The target is a TrkA C-terminal domain-containing protein from Duncaniella.

Target sequence: LNKNLLASSRIFQMLLDSDTSTSKCLALADAEVAEIVAREGSKITRGPVKDLKLSRDMTIAGLIRDGKGYLVSGNTVIEPGDSVVVFTLNGVIHKVEKLFK

Starting nanobody, numbered sequentially along the chain: QVQLQESGGGLVQPGGSLRLSCAASGFTILLARMGWFRQAPGKEREFVAASNSFGGSTNYADSVKGRFTISTDNAKNTVYLQMNSLNSGDTAVYYCAATLNLYNTDYSDEEFKYWGQGTQVTVSS

Predicted structure:
Amino acid sequence: LNKNLLASSRIFQMLLDSDTSTSKCLALADAEVAEIVAREGSKITRGPVKDLKLSRDMTIAGLIRDGKGYLVSGNTVIEPGDSVVVFTLNGVIHKVEKLFK
Amino acid sequence: QVQLQESGGGLVQPGGSLRLSCAASGFTILLARMGWFRQAPGKEREFVAASNSFGGSTNYADSVKGRFTISTDNAKNTVYLQMNSLNSGDTAVYYCAATLNLYNTDYSDEEFKYWGQGTQVTVSS
Repeated sequence: LNKNLLASSRIFQMLLDSDTSTSKCLALADAEVAEIVAREGSKITRGPVKDLKLSRDMTIAGLIRDGKGYLVSGNTVIEPGDSVVVFTLNGVIHKVEKLFK
Repeated sequence: QVQLQESGGGLVQPGGSLRLSCAASGFTILLARMGWFRQAPGKEREFVAASNSFGGSTNYADSVKGRFTISTDNAKNTVYLQMNSLNSGDTAVYYCAATLNLYNTDYSDEEFKYWGQGTQVTVSS
């Protein structure tokens, strides 16, 4: 298993609970996965996710807030201190990380 | 490398049906918004249908609603477009498209990053 996928496993389990299939987690091998803490004043916290004009090479799968995991929708507002699970393609993770600073 | 490969296009009579396929590689469609677009000669490329991951929501252009159905097979990493009740206005090159940004409310073609080469659908009278 990819270490990045294991680091995000709680949120993956929430996404896959209705299916219970672990094979879907392994299909993510071509993507970079990261858990990034949102800082106060960062671009990622400025409004609902749908309004942030995010990269076409990233998706936000979920967040951890106060020890609990939540799926993310377009109406979700990310708050300072949230640990956010992101998937990226094409090596854009460094650009994506800047959104959280 | 991300690749999208369409197939299933062809010549069909008015009122007929056709099923397009789009095989994806280099990413899982589970994490992506997948879409179908079409372009008739001399016209701008227009949105046809989209399917989002995780929630399975779908969207259709008004001109195809009720006649076309987008679907996915996550195990085969493949997206389909079932096209029924075809008419001459459906003649076009059909493109499969993808983006990892699941949260845009706009289905314009500039919101999709990855594109297939297209497959021709011709409805002959």

Every structure here, and every gain or loss in binding, is a computational estimate rather than a measurement.

Round 1 changes the binder's L to R at position 31 in CDR1 and Y to L at position 103 in CDR3. L31 rests against target L28 and F87, while Y103 lies among target V49, K50, I60 and V72 to G74, hydrogen bonding to the I60 backbone. Predicted affinity decreases sharply from that of the starting design, which remains the incumbent. The variant cannot be placed reliably. A charge on a nonpolar patch is a plausible cause, but the two effects are not separated.

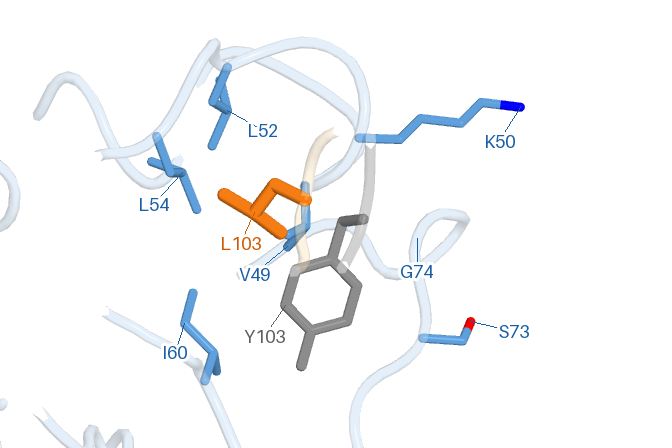
Y to L at position 103, overlaid on the earlier pose, with the old side chain gray, the new one orange and target residues including V49, K50 and I60 blue. Each close-up shows one of several predicted models, with close polar atoms joined by dashes; a bond that most other predictions lack is treated as absent in the text.

Round 2 substitutes N to Q at position 101 and Y to I at position 114, both in CDR3. N101 touches target L54 and bonds to its backbone; Y114 hydrogen bonds to target D57 and N90 and leans on L89. Against the incumbent, the pair is predicted to make a poorer binder. No dependable pose emerges, but glutamine may overreach the backbone, and isoleucine has no hydroxyl to offer.

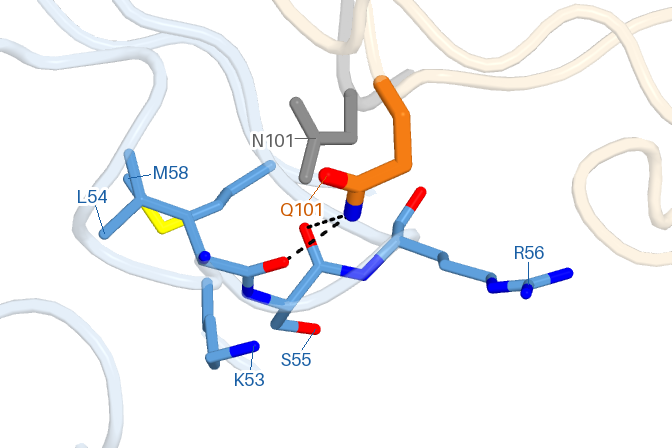
N to Q at position 101, beside target L54, S55 and M58.

Round 3 makes T to E at position 99 and N to Y at position 101. These CDR3 residues bond to the target backbone at R56 and L54, respectively. Modelled binding is impaired, and the new contacts are uncertain. Short polar side chains may suit this close approach to the backbone better than longer ones.

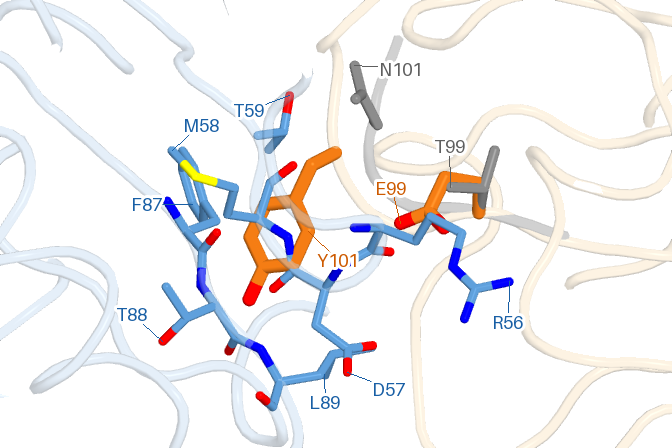
T to E at position 99 and N to Y at position 101, overlaid on the earlier pose near target R56, D57 and M58.

Round 4 tries L to D at position 100 and Y to R at position 103. L100, in CDR3, pairs backbone to backbone with target R56 and nestles against D57, M58, T88 and L89; Y103 occupies the site around target V49. Computed affinity falls below the incumbent's. Without a trustworthy complex, the cost of moving charges from water into these packed sites is only a likely explanation.

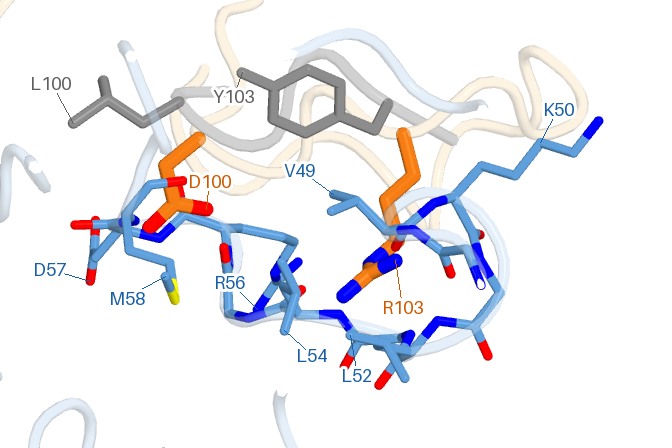
L to D at position 100 and Y to R at position 103, overlaid on the earlier pose along target P48 to M58.

Round 5 brings L to Y at position 30 in CDR1 and Y to F at position 114. L30 only grazes target K24, whereas Y114 bonds to target D57 and N90. The result is predicted to be a weaker binder, with no settled pose. Phenylalanine keeps the ring but lacks the hydroxyl, which may matter, as may the added bulk at position 30.

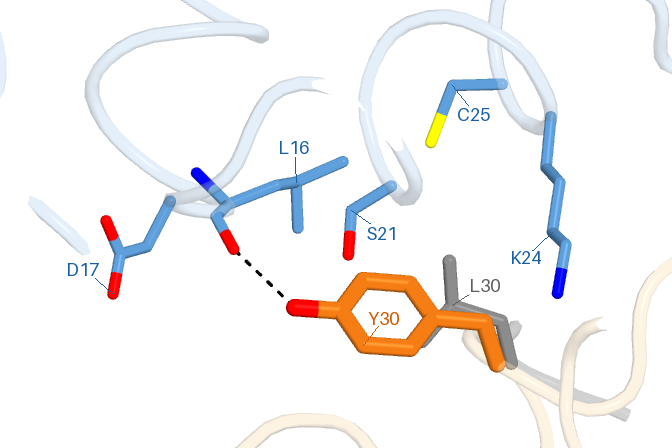
L to Y at position 30, near target S21, K24 and C25.

Round 6 combines L to R at position 31 with Y to F at position 114, altering the residues that cover target L28 and F87 and bond to target D57 and N90. Predicted binding is severely impaired. The geometry is unresolved, but both rounds containing R31 fall steeply, while F114 with another partner costs less. This suggests that the patch at target F87 tolerates arginine poorly.

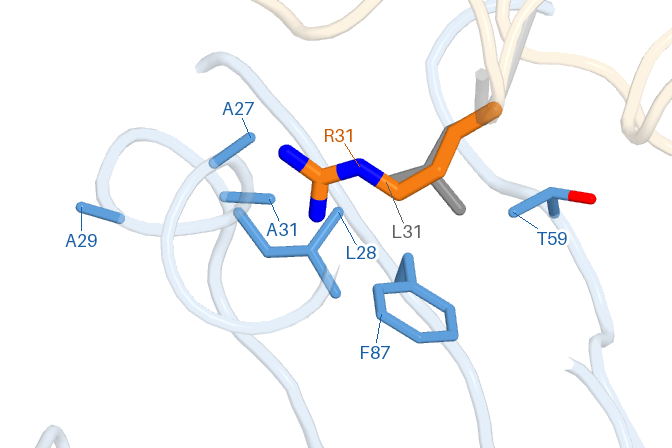
L to R at position 31, overlaid on the earlier pose by target L28, T59 and F87.

Round 7 introduces L to H at position 100 and K to W at position 113. L100 sits against target M58 and L89, and K113, also in CDR3, lies along target R56 and forms a salt bridge with D57. Relative to the incumbent, expected affinity decreases. No reliable contacts can be read, though tryptophan cannot keep the salt bridge and histidine may be too polar for the leucine's place.

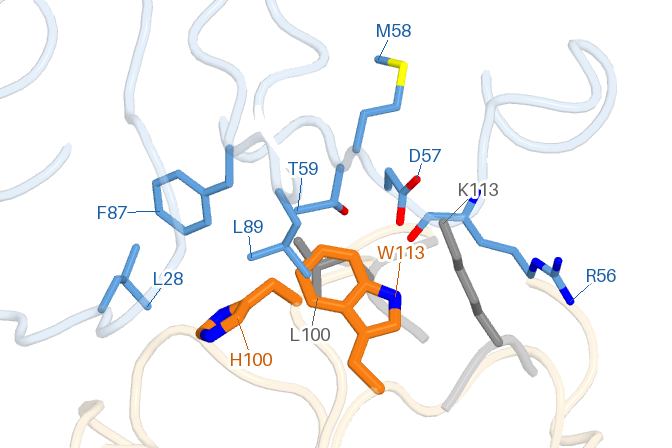
L to H at position 100 and K to W at position 113, with target R56, D57, M58 and L89.

Round 8 changes L to I at position 30, which brushes target K24, and Y to Q at position 114, which meets target D57, L89 and N90. The substitutions are predicted to leave a poorer binder, whose placement is unclear. Glutamine can hydrogen bond, but probably cannot match tyrosine's reach or the flat surface it presents to target L89.

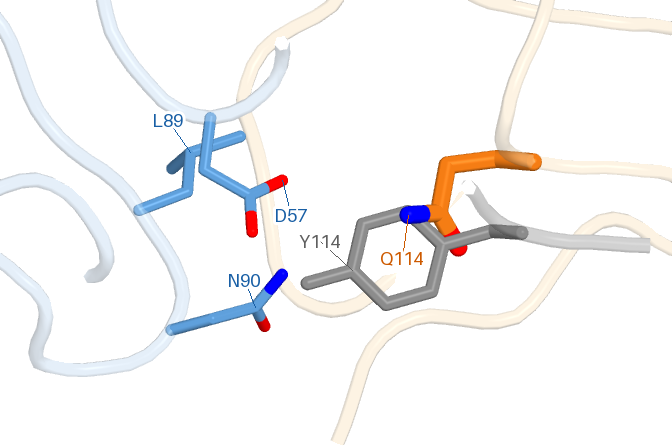
Y to Q at position 114, among target D57, L89 and N90.

Round 9 makes T to A at position 99 and N to R at position 104 in CDR3. T99 bonds to the backbone of target R56, and N104 has a glancing contact with target K50. Computed binding is weakened, and no convincing pose is found. Alanine gives up the hydroxyl, and arginine may be repelled by the target lysine.

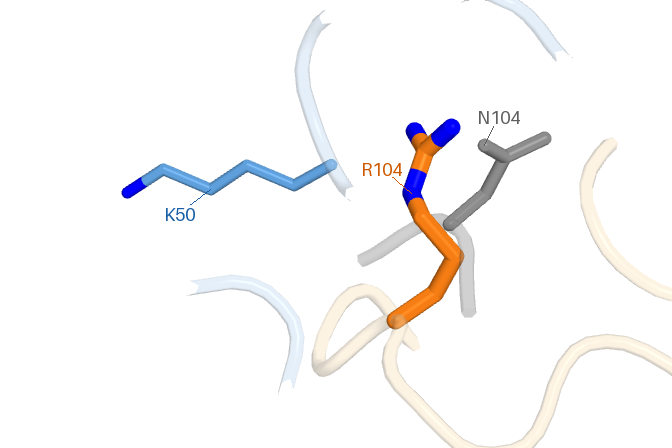
N to R at position 104, next to target K50.

Round 10 substitutes Y to V at position 103 and K to F at position 113, replacing the ring between target V49 and G74 and the charged partner of target D57. Predicted affinity drops against the incumbent. The binding mode is uncertain, but valine may be too short for its site, and phenylalanine cannot pair with an acid.

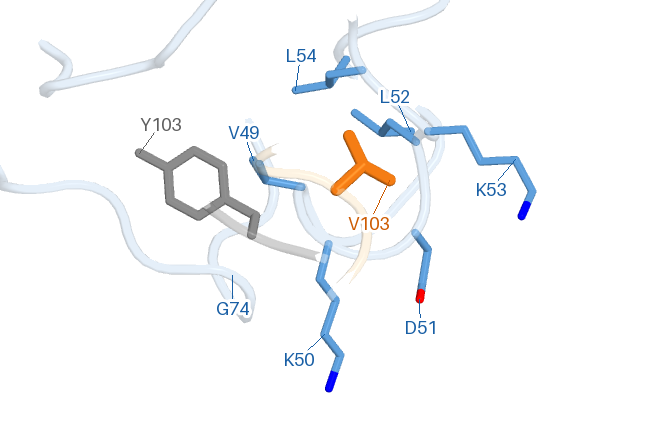
Y to V at position 103, overlaid on the earlier pose near target V49, K50 and G74.

Round 11 tries E to D at position 111 and K to Y at position 113. E111, in CDR3, hardly reaches target R56, while K113 holds the salt bridge to target D57. The variant is expected to bind less well and has no well-defined pose. Different aromatic replacements of K113 have now all accompanied losses, which points toward a need for the charge, although none is tested alone.

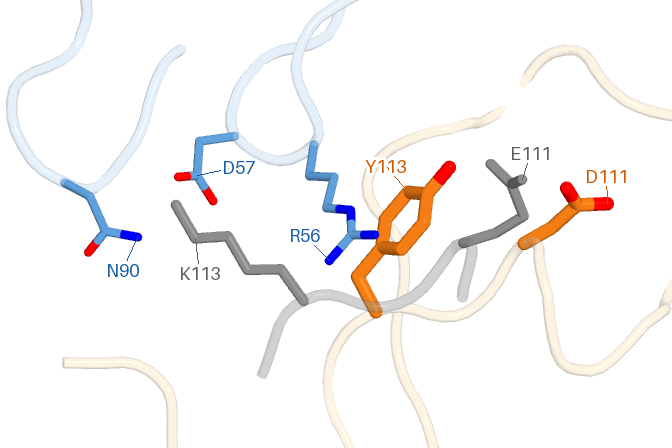
E to D at position 111 and K to Y at position 113, with target R56, D57 and N90.

Round 12 pairs Y to Q at position 103 with Y to F at position 114. The first tyrosine bonds to the backbone of target I60, the second to target D57 and N90. Modelled binding is impaired, with the contacts left undetermined. Every pairing that includes F114 has lost ground, consistent with a useful hydroxyl there, though Q103 may contribute.

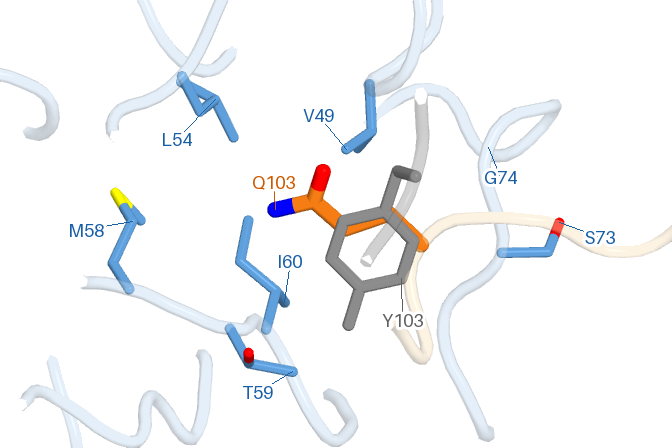
Y to Q at position 103, among target V49, I60, S73 and G74.

Round 13 changes T to P at position 28 in CDR1 and G to E at position 55 in CDR2. T28 touches target A27 and L28; G55 has no consistent contact. Predicted affinity increases, and this design becomes the incumbent. The pose shifts, setting P28 against target T22, L26 and F87, while E55 meets target S73 and bonds to the G74 backbone. Binder L100 gains target F87, and binder L31 leaves target L28. Proline may stiffen the loop and supply nonpolar surface while glutamate adds a polar anchor, but the credit cannot be divided.

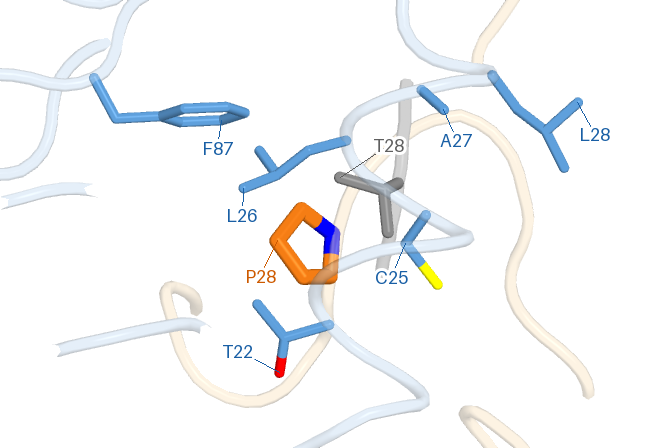
T to P at position 28, with target T22, L26, A27, L28 and F87.

Round 14 makes L to F at position 102 and Y to V at position 103 in the new incumbent. L102, in CDR3, rests on target T59, and Y103 now bonds to the target backbone at both I60 and V72. The pair is predicted to make a far poorer binder. No credible arrangement emerges; a rigid ring may crowd target T59 while valine underfills the neighbouring site.

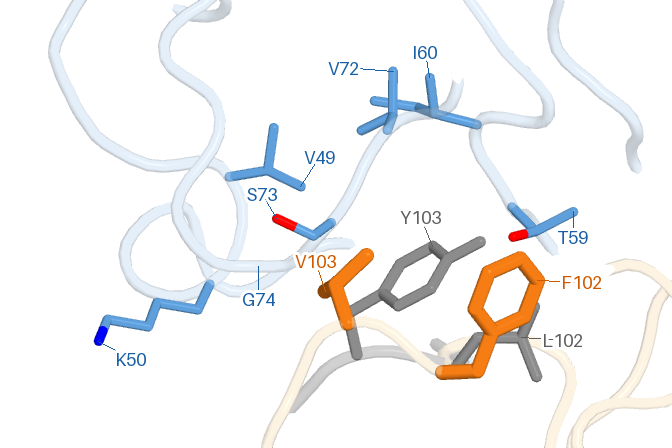
L to F at position 102 and Y to V at position 103, near target V49, T59, I60 and V72.

Round 15 substitutes P to S at position 28, which lies on target T22, L26 and F87, and Y to P at position 103, in the site by target V49 and V72. Computed binding is greatly impaired, and the complex is poorly defined. Serine probably surrenders nonpolar contact, while proline at 103 has little reach and could distort CDR3.

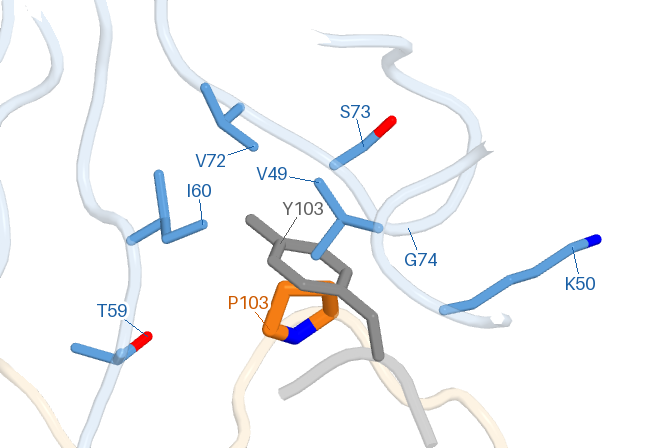
Y to P at position 103, among target V49, I60 and V72.

Round 16 brings L to M at position 102 and D to P at position 109, both in CDR3. L102 touches target T59, and D109 makes no lasting contact. Expected affinity rises, and both substitutions join the incumbent. M102 still touches target T59 and P109 still has no steady partner, so the contacts do not explain the gain. A more adaptable fit from methionine or a stiffer loop from proline is possible.

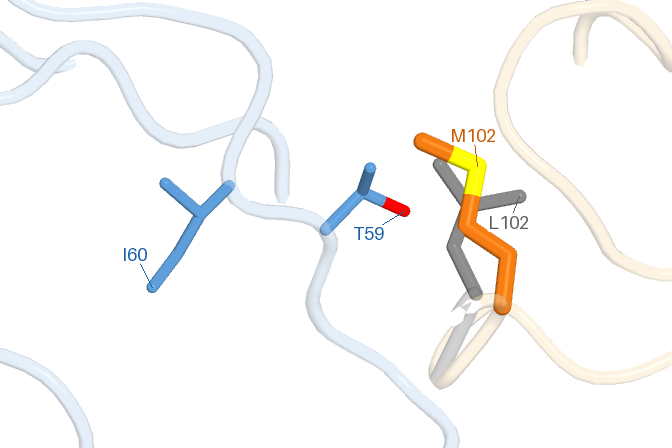
L to M at position 102, beside target T59 and I60.

Round 17 tries F to M at position 54 in CDR2 and Y to V at position 114. Binder F54, originally against target L15, now lies on A61, and Y114 retains target D57, L89 and N90. Against the incumbent, this is predicted to be a much weaker binder, with no secure placement. Valine cannot make the tyrosine's hydrogen bonds, and losing both rings probably reduces packing.

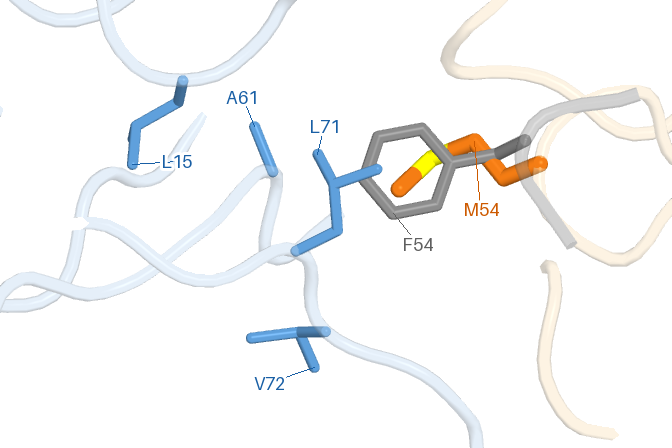
F to M at position 54, near target L15, A61 and L71.

Round 18 changes Y to L at position 103 and F to Y at position 112. Y103 contacts target V49, K50 and V72 to G74 and bonds to the I60 and V72 backbones; F112, in CDR3, just skims target R56. Predicted binding is improved, and the variant becomes the incumbent. L103 fits against target V49, V72 and S73 without those bonds, the Y112 backbone bonds to target R56, and binder N104 settles onto target K50. Leucine apparently fills the site adequately, whichever substitution drives the gain. That casts further suspicion on R31 in round 1, although the background differs.

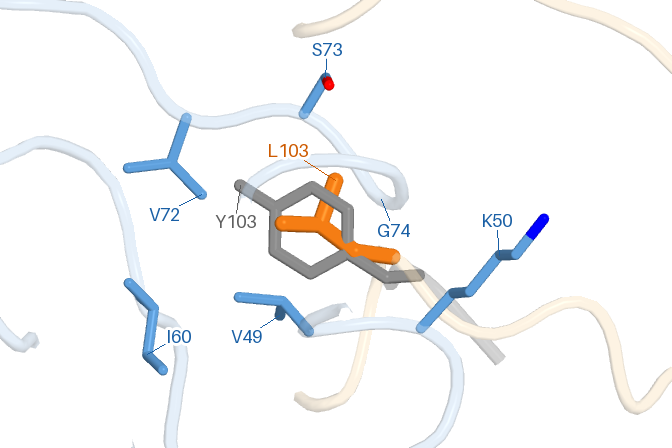
Y to L at position 103, with target V49, K50, V72 and S73.

Round 19 makes L to Q at position 31 and L to Q at position 103. L31 now lies against target T59 and F87, its backbone bonding to T59, and L103 touches target V49, V72 and S73. Computed affinity decreases steeply, so the incumbent stands. In a shifted pose, Q31 keeps only target F87, while Q103 restores the bonds to the target backbone at I60 and V72. Binder T99 bonds to the target R56 backbone, but binder P28, N101 and N104 lose their packing against target T22, L54 and K50, respectively. The added hydrogen bonds seem not to repay the lost nonpolar contact and the cost of stripping water from the amides.

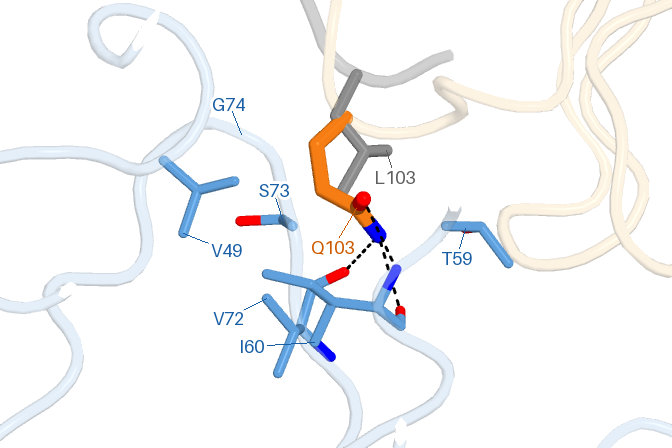
L to Q at position 103, among target V49, I60, V72 and G74.

The best design is the one from round 18. It carries T to P at position 28, G to E at 55, L to M at 102, Y to L at 103, D to P at 109 and F to Y at 112. It is predicted to bind far better than the start, with moderate confidence in the modelled interface.

Final sequence: QVQLQESGGGLVQPGGSLRLSCAASGFPILLARMGWFRQAPGKEREFVAASNSFEGSTNYADSVKGRFTISTDNAKNTVYLQMNSLNSGDTAVYYCAATLNMLNTDYSPEEYKYWGQGTQVTVSS

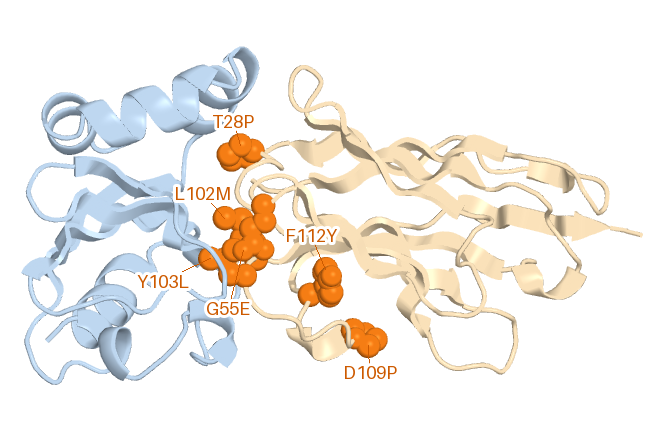
The final complex, with the target pale blue, the binder pale orange and the side chains that differ from the start as orange spheres.

The predictions favor a binder whose CDR3 runs along target L54 to T59, held by backbone hydrogen bonds and a few specific side chains. These are a nonpolar L100 against target M58, F87 and L89, a short amide at 101, a positive K113 for target D57, and Y114, with its ring on target L89 and its hydroxyl at D57 and N90. In CDR1, they favor proline at 28 and leucine at 31 as nonpolar cover for target F87. In CDR2, the favored design sets an aromatic F54 on target A61 and L71 and extends E55 to the target G74 backbone. Position 103 accepts leucine or tyrosine against target V49 and V72, so filling that site appears to matter more than hydrogen bonding there. Flexible M102 is favored together with P109, and L103 together with Y112.

Because every substitution comes in a pair, these preferences remain inferences. The clearest warning is against polar or charged residues at 31, which always accompany a large predicted loss. The predictions also disfavor aromatics in place of K113, any tested replacement of Y114, polar residues at 100, larger ones at 101, and valine, proline, glutamine or arginine at 103.